Scientist: The target is bacterial UDP-glucose 4-epimerase.

Target sequence: MASRGSVIPLWIDQIKSGKPITITDPNMTRFMMTLDDAVDLVLYAFEHGVNGDLFVQKAPAATLEVLAESLKELYRTDTEVKVIGTRHGEKLYETLVTREEMFRSEDMGEYFRVPADARDLNYDKFFVEGQEDISKVEDYHSHNTHRLDKEEMKQLLLKLPEVREDVLK

Starting minibinder: MISKKELRKIIREVLKELLEKQEQEGEEGEIEFAYARMVKAFMKIRVEEVKEYFKKALKKYEKKNQ

The two are predicted to dock like this:
Amino acid sequence: MASRGSVIPLWIDQIKSGKPITITDPNMTRFMMTLDDAVDLVLYAFEHGVNGDLFVQKAPAATLEVLAESLKELYRTDTEVKVIGTRHGEKLYETLVTREEMFRSEDMGEYFRVPADARDLNYDKFFVEGQEDISKVEDYHSHNTHRLDKEEMKQLLLKLPEVREDVLK
Amino acid sequence: MISKKELRKIIREVLKELLEKQEQEGEEGEIEFAYARMVKAFMKIRVEEVKEYFKKALKKYEKKNQ
């Protein structure tokens, strides 16, 4: 979450330095996961997977606007939010699992399992459901997962040691 | 030999080191590309990569017990 290619350390530094918070695009979404979530994914894949399996974590997401507003409220700051725009090639969201992979996938609750060989899992789908089921399957990405509101985002930010130390002094 | 708690802690250390290396980028614009790499590295994993992380964790465990 805060430590995984996140703008959060940058924005905290900007707040503490009295600088504007710089946002590339307020509608851009980011998955919110912790290091402990990544550990859980590794351990789950070891226990339940076979060579060739891809395991994918389900995670909530927030817009950069909500993330910035949540952080400003926790730090009780009125610093400016400056929208700086995106560069060419920067994405508003990241696709984690393609539609084709999702069609082959097994829903394990908190994870998706995408096997290397589709014949073992999706064979009956091809014979019974036909092409209609594949047309209903969507990519899994940060725009179509559970969206955090500001209060939920603030609670997640308070799980970060740096944020707690700064805010709850 | 190695407890579940200790294995989890060592795996966490392996992942934290990888995360810290990726977070040492200095430019604001590079954060968005670093995010894409982080998502691909830490939100999904192949079983073969899991085995590599376990090898690193075992190596760390052995060093602690020298």

Colleague: All the structures and binding outcomes here are computed predictions, not measurements.

Scientist: Say we engineer p.Arg8Leu/p.Glu32Ile/p.Ala36Lys into the binder. Gain, loss, or no real change?

Colleague: A large predicted loss. The binder gives up salt bridges from Arg8 to target Asp40 and from Glu32 to target Arg30, and its pose shifts. Its new Lys36 meets target Glu94, apparently too little compensation.

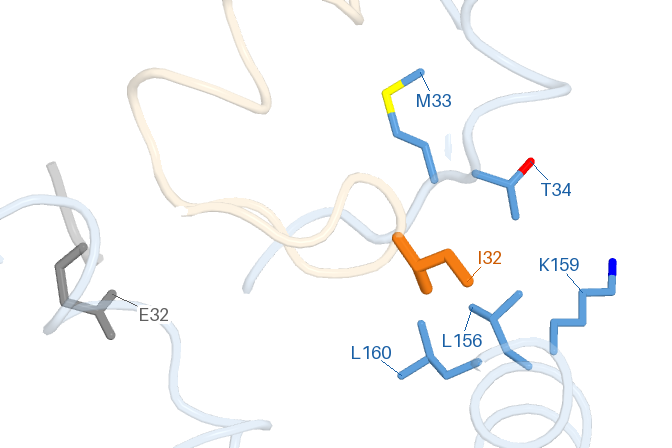
Binder p.Glu32Ile near target Met33 and Thr34, old binder overlaid on the new pose, with the old side chain gray, the new orange and target residues blue. Dashes in these pictures mark polar contacts in a single prediction; the text counts only contacts that most of the models share.

Scientist: Is p.Tyr35Ala/p.Phe42Glu likely to harm binding?

Colleague: Yes, it's predicted to. Alanine loses binder Tyr35's contact with target Arg30 and its hydrogen bond to target Phe31's backbone. Binder Glu42 still touches target Ala38, but a charge may suit that nonpolar spot poorly.

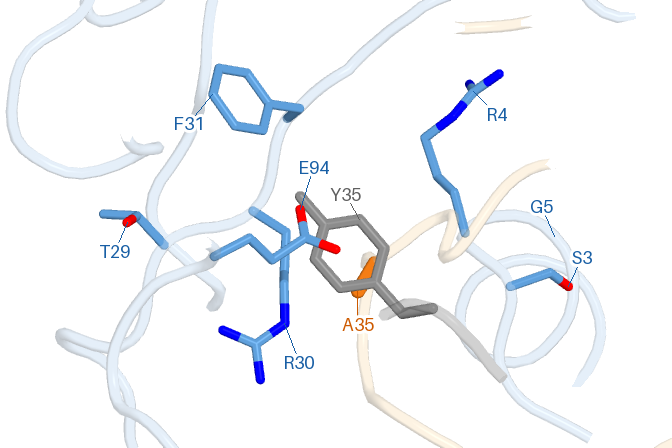
Binder p.Tyr35Ala near target Arg30 and Phe31.

Scientist: Is p.Leu15Phe/p.Lys16Leu/p.Glu23Gly worth pursuing?

Colleague: No, it's expected to bind worse. Binder residue 15 trades target Val39 and Val42 for Leu35, which binder residue 16 still touches. Glycine removes binder Glu23's hydrogen bond to target Arg4's backbone and may loosen the first helix.

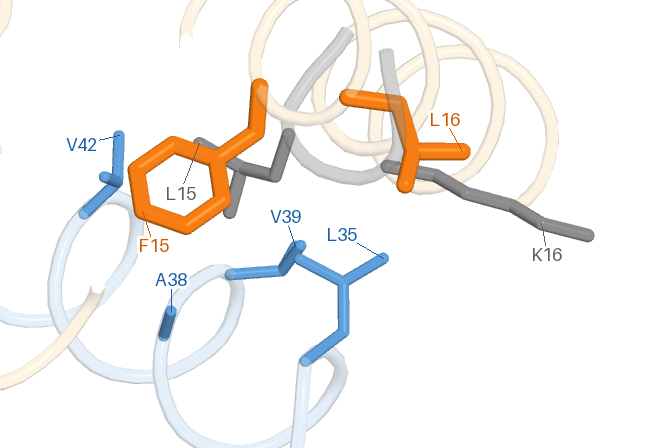
Binder p.Leu15Phe/p.Lys16Leu near target Leu35, Val39 and Val42.

Scientist: Hypothetically, would p.Arg8Leu/p.Leu15Ile/p.Glu28Leu make binding worse or better?

Colleague: Far worse, in the prediction. The pose shifts, binder residue 8 loses target Val39, Leu43 and Asp40, and binder residue 15 loses target Ala38. Binder residue 28 has no lasting contact either way. Both trials removing Arg8 fare badly, suggesting its salt bridge matters, though neither isolates it.

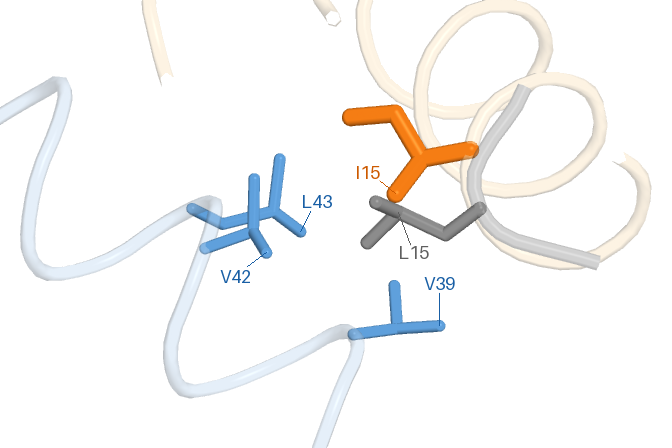
Binder p.Leu15Ile near target Val39 and Val42, old binder overlaid on the new pose.

Scientist: Suppose we introduce p.Leu19Tyr/p.Phe33Tyr. Gain, loss, or neither?

Colleague: No real change is predicted, so we keep the starting design. Binder Leu19 rests against target Arg4, which tyrosine only grazes, and binder residue 33 stays disengaged. Both positions seem peripheral.

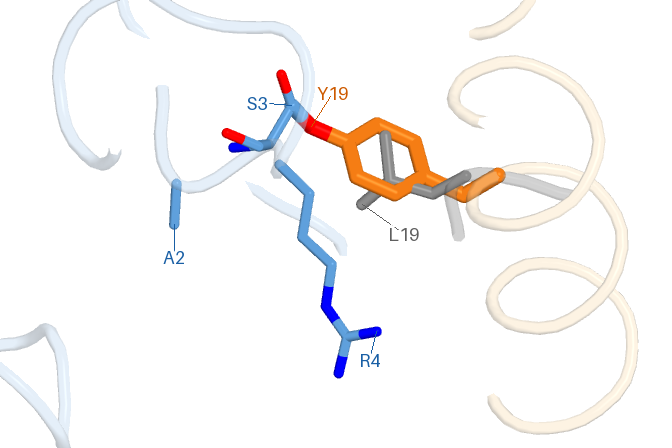
Binder p.Leu19Tyr near target Ala2, Ser3 and Arg4.

Scientist: Is p.Glu23Asn/p.Tyr35Trp/p.Phe54Tyr likely to be harmful?

Colleague: No, it's modelled as neutral. Binder residues 23 and 35 lose their hydrogen bonds to the target backbone, while Tyr54 keeps target Val42, Leu43 and Phe46. The shifted pose brings binder Leu7 against target Leu43 and binder Lys51 against target Phe46, perhaps compensating.

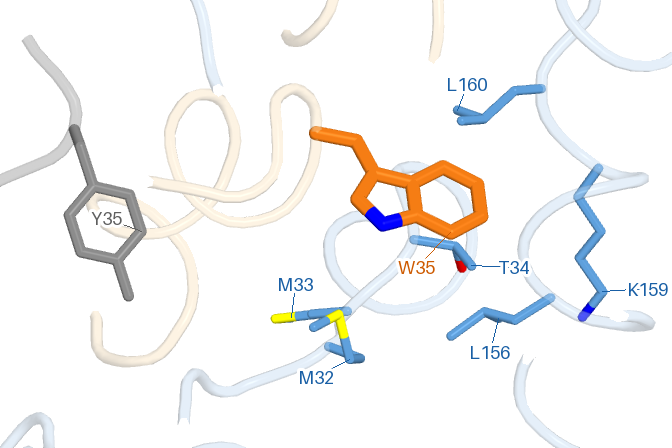
Binder p.Tyr35Trp near target Met32 and Met33, old binder overlaid on the new pose.

Scientist: Does p.Met43Phe/p.Val47Asn merit pursuing?

Colleague: No, predicted binding is far worse. Binder Phe43 keeps methionine's partners, but Asn47 loses close contact with target Asn51 and Phe55, and the pose moves. A polar amide may fit valine's niche poorly, though the bulkier ring could also contribute.

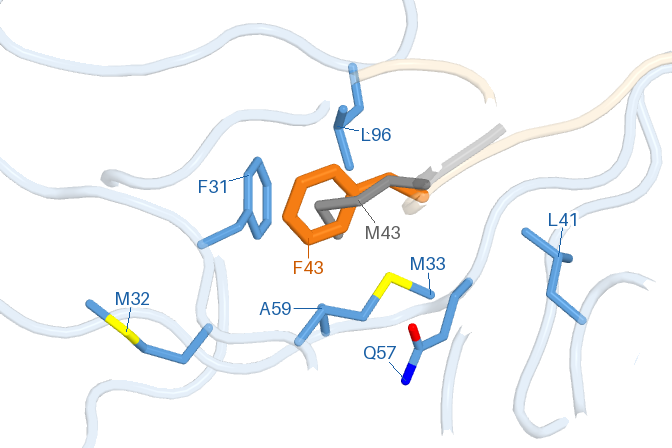
Binder p.Met43Phe near target Phe31, Met33 and Leu96.

Scientist: Would p.Phe42Glu/p.Met43Asp make binding worse or better?

Colleague: Much worse, as modelled. Binder residue 43 loses target Phe31 and its backbone hydrogen bond with target Gln57, while binder Glu42 only skims target Ala38. Carboxylates are probably costly against this hydrophobic patch.

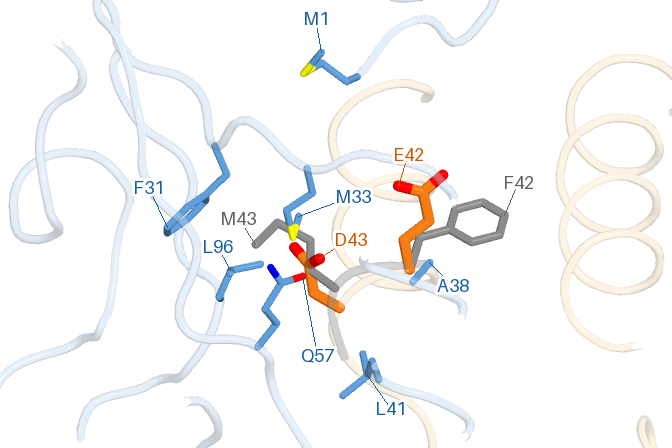
Binder p.Phe42Glu/p.Met43Asp near target Phe31, Ala38 and Gln57.

Scientist: Say we make p.Leu15Phe/p.Met38Tyr. Gain, loss, or no change?

Colleague: A predicted loss. Binder Phe15 keeps leucine's partners and adds target Leu35. Binder residue 38 moves from target Arg4 and Gly5 to Ser3 and Met33, and binder Tyr53 loses target Val42. Crowding is possible, but the contacts give no clear explanation.

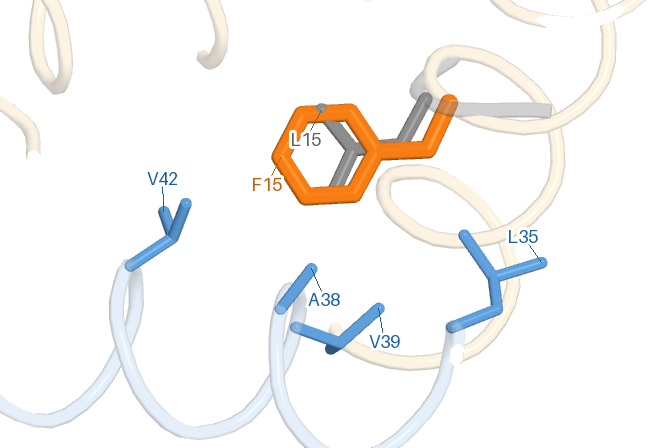
Binder p.Leu15Phe near target Leu35, Ala38, Val39 and Val42.

Scientist: Is p.Arg12Asp/p.Lys16Leu/p.Ile45Lys likely to hurt?

Colleague: Yes, the predicted harm is severe. No reliable pose emerges, so the new contacts are unknown. Binder Arg12 ordinarily pairs with target Asp36, which aspartate could repel. Binder Lys16 and Ile45 ordinarily touch target Leu35 and Leu41, respectively, and no mutation can be singled out.

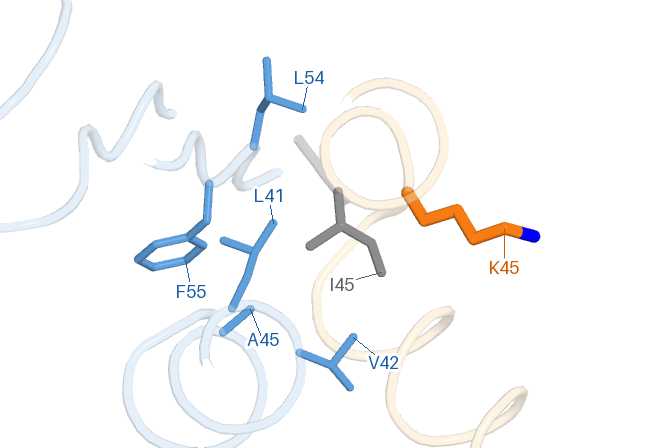
Binder p.Ile45Lys near target Leu41 and Phe55, variant overlaid on the earlier design's pose.

Scientist: Is p.Glu32Met/p.Phe42Tyr/p.Met43Leu worth pursuing?

Colleague: No, it's predicted to bind worse. The pose shifts, and binder residue 32 loses target Thr24, Glu90 and its salt bridge to Arg30. Binder Tyr42 and Leu43 keep their predecessors' partners, so the cost may lie at residue 32 or in a subtly poorer fit.

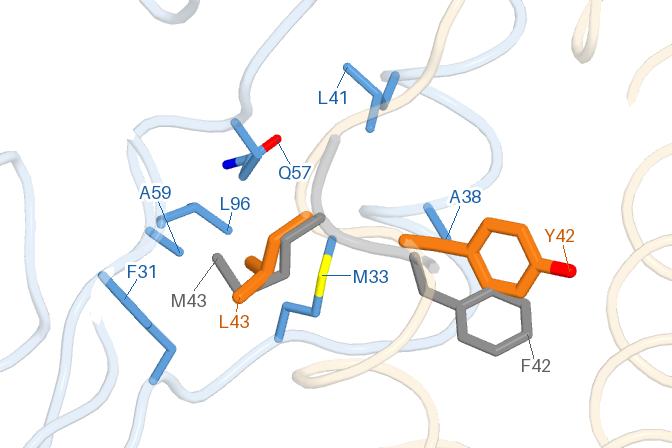
Binder p.Phe42Tyr/p.Met43Leu near target Phe31, Met33, Ala38 and Leu96.

Scientist: Would p.Glu32Ser/p.Ile45Lys/p.Phe54Tyr make binding worse or better?

Colleague: Neither, in the prediction. Binder Ser32 also lacks the salt bridge to target Arg30, so that bridge seems dispensable. Binder Tyr54 preserves its position's contacts, and binder Lys45 retains target Leu41 and the backbone bond with target Phe55. That tolerance points toward p.Arg12Asp or p.Lys16Leu as the problem in the earlier trial with Lys45.

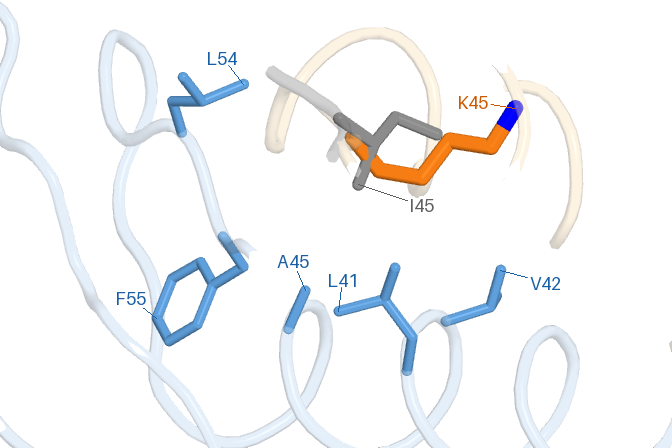
Binder p.Ile45Lys near target Leu41, Val42 and Phe55.

Scientist: Hypothetically, would p.Lys40Arg/p.Lys44Arg/p.Ile45Val mean a gain, a loss, or no real change?

Colleague: A predicted gain, making this the best design so far. In a shifted pose, binder Arg40 forms a salt bridge with target Glu94, and binder Arg44 adds one with target Glu101. Binder Val45 keeps isoleucine's contacts. Arginine's reach plausibly helps, though the mutations aren't separated.

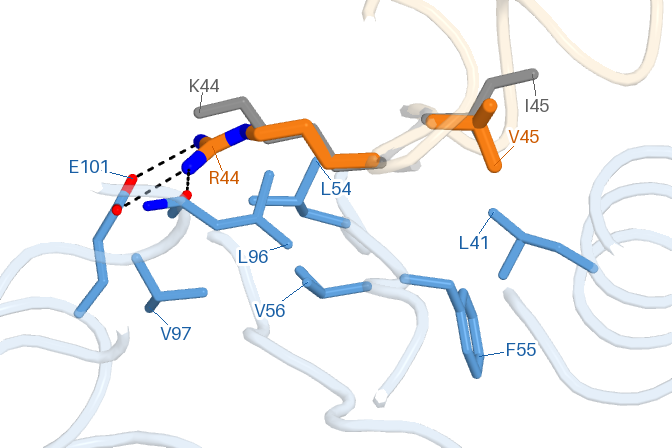
Binder p.Lys44Arg/p.Ile45Val near target Leu41, Phe55 and Glu101.

Scientist: On that new background, is p.Lys16Gln/p.Glu23Met/p.Arg46Thr likely to be harmful?

Colleague: No, it's predicted to be neutral, and isn't kept. Binder Gln16 retains target Leu35. Binder Met23 gains target Arg4, while binder Thr46 loses the hydrogen bond to target Gly52's backbone. The pose shifts, and these effects may cancel.

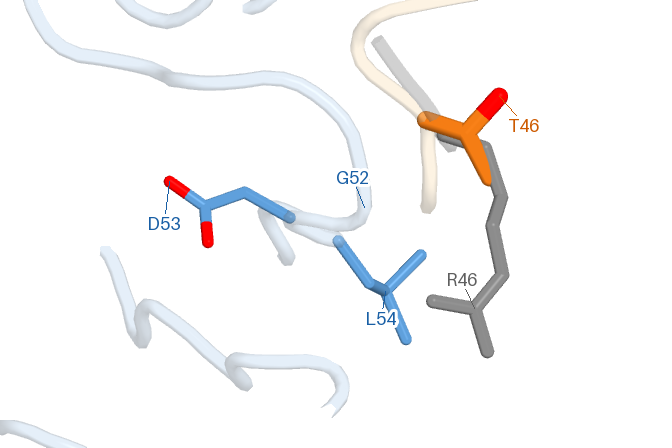
Binder p.Arg46Thr near target Gly52, Asp53 and Leu54.

Scientist: Is p.Arg12Lys/p.Ala36Val/p.Arg37Pro worth taking further?

Colleague: Not for binding; the prediction is essentially unchanged. Binder Lys12 preserves the salt bridge with target Asp36, suggesting either positive side chain serves. Binder Val36 and Pro37 make no lasting target contact, and proline shows no evident cost despite sitting in a helix.

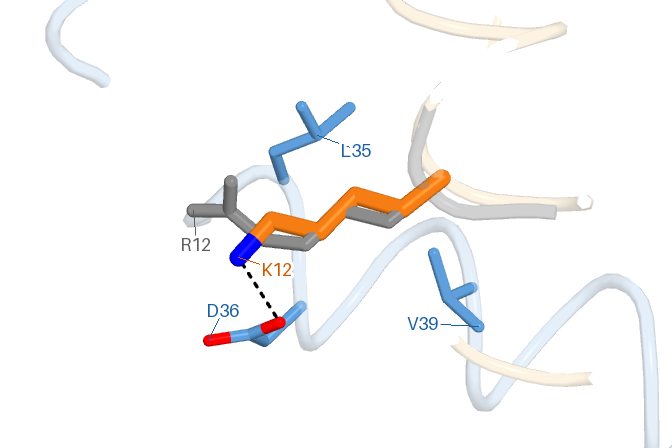
Binder p.Arg12Lys near target Leu35, Asp36 and Val39.

Scientist: Would p.Ile11Val/p.Phe33Tyr/p.Glu48Leu make binding worse or better?

Colleague: Worse, as computed, with a shifted pose. The binder's shorter Val11 only brushes target Val39, and binder residues 46 and 48 lose their hydrogen bonds to target Gly52's backbone. Either loss could matter, while binder Tyr33 stays disengaged.

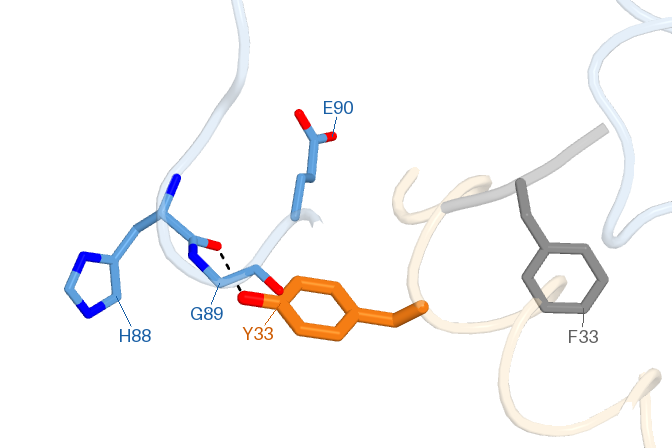
Binder p.Phe33Tyr near target His88, Gly89 and Glu90, old binder overlaid on the new pose.

Scientist: Say we introduce p.Leu15Pro/p.Glu32Asp/p.Ala36Val. Gain, loss, or neither?

Colleague: A large predicted loss. Binder residue 15 lets go of target Leu35, Ala38, Val39 and Val42, and proline probably distorts the first helix. Binder residues 32 and 36 have only glancing contacts to lose.

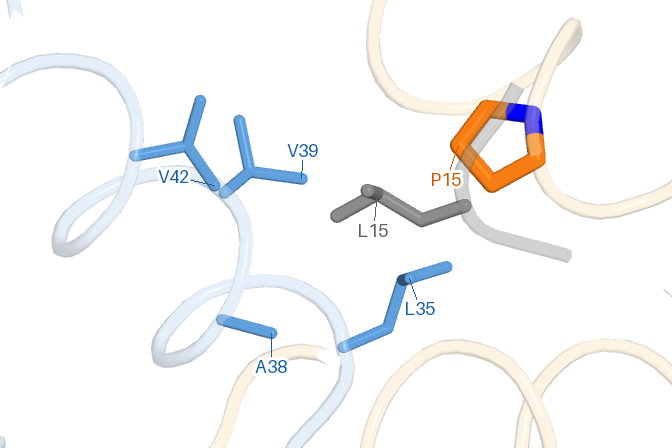
Binder p.Leu15Pro near target Leu35, Ala38, Val39 and Val42.

Scientist: Is p.Glu23Met/p.Val39Lys likely to harm binding?

Colleague: No, it's predicted to help, and both mutations stay. The pose shifts, and binder Lys39 reaches where valine doesn't: it lies against target Phe31 and Met33, hydrogen-bonds to Phe31's backbone and forms a salt bridge with target Glu94. Binder Met23 meets target Arg4, as in an earlier neutral trial, so lysine may contribute more, though it isn't tested alone.

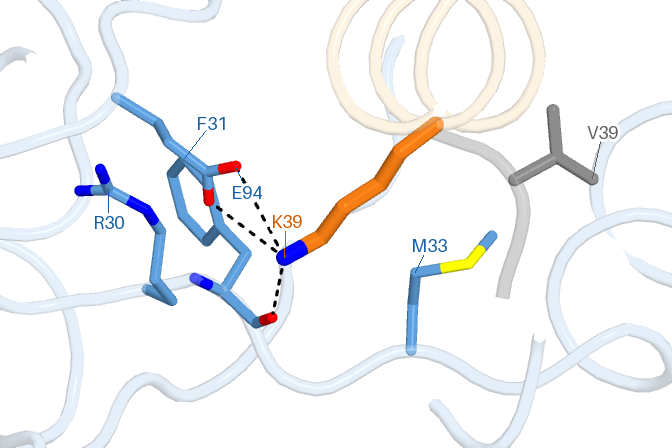
Binder p.Val39Lys near target Phe31, Met33 and Glu94.

Scientist: Which design comes out best overall?

Colleague: The predictions favor p.Glu23Met/p.Val39Lys/p.Lys40Arg/p.Lys44Arg/p.Ile45Val: MISKKELRKIIREVLKELLEKQMQEGEEGEIEFAYARMKRAFMRVRVEEVKEYFKKALKKYEKKNQ

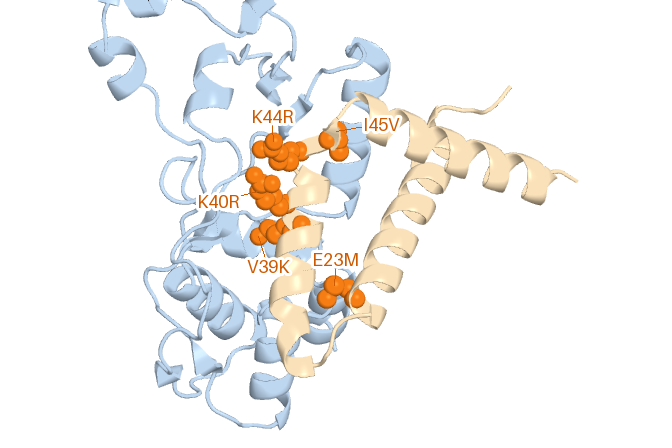
The final complex, target pale blue and binder pale orange, with mutated side chains as orange spheres.

Scientist: What does this target want from a binder?

Colleague: The predictions favor hydrophobic binder residues Ile11, Leu15, Val50 and Phe54 along the target helix bearing Val39, Val42 and Phe46. Beside them, positive binder residues 8 and 12 pair with target Asp40 and Asp36.

Binder residues 43, 45 and 47 bond backbone to backbone with target Gln57, Phe55 and Asp53. Methionine is favored at 43 and valine at 47, while 45 is more tolerant. Long, positive side chains at binder positions 39, 40 and 44 suit the region around target Glu94 and Glu101.

Judging from combined mutations, the predictions disfavor removing the binder's positive charge at 8 or 12, replacing Leu15, putting acids at 42 and 43, or making 47 polar.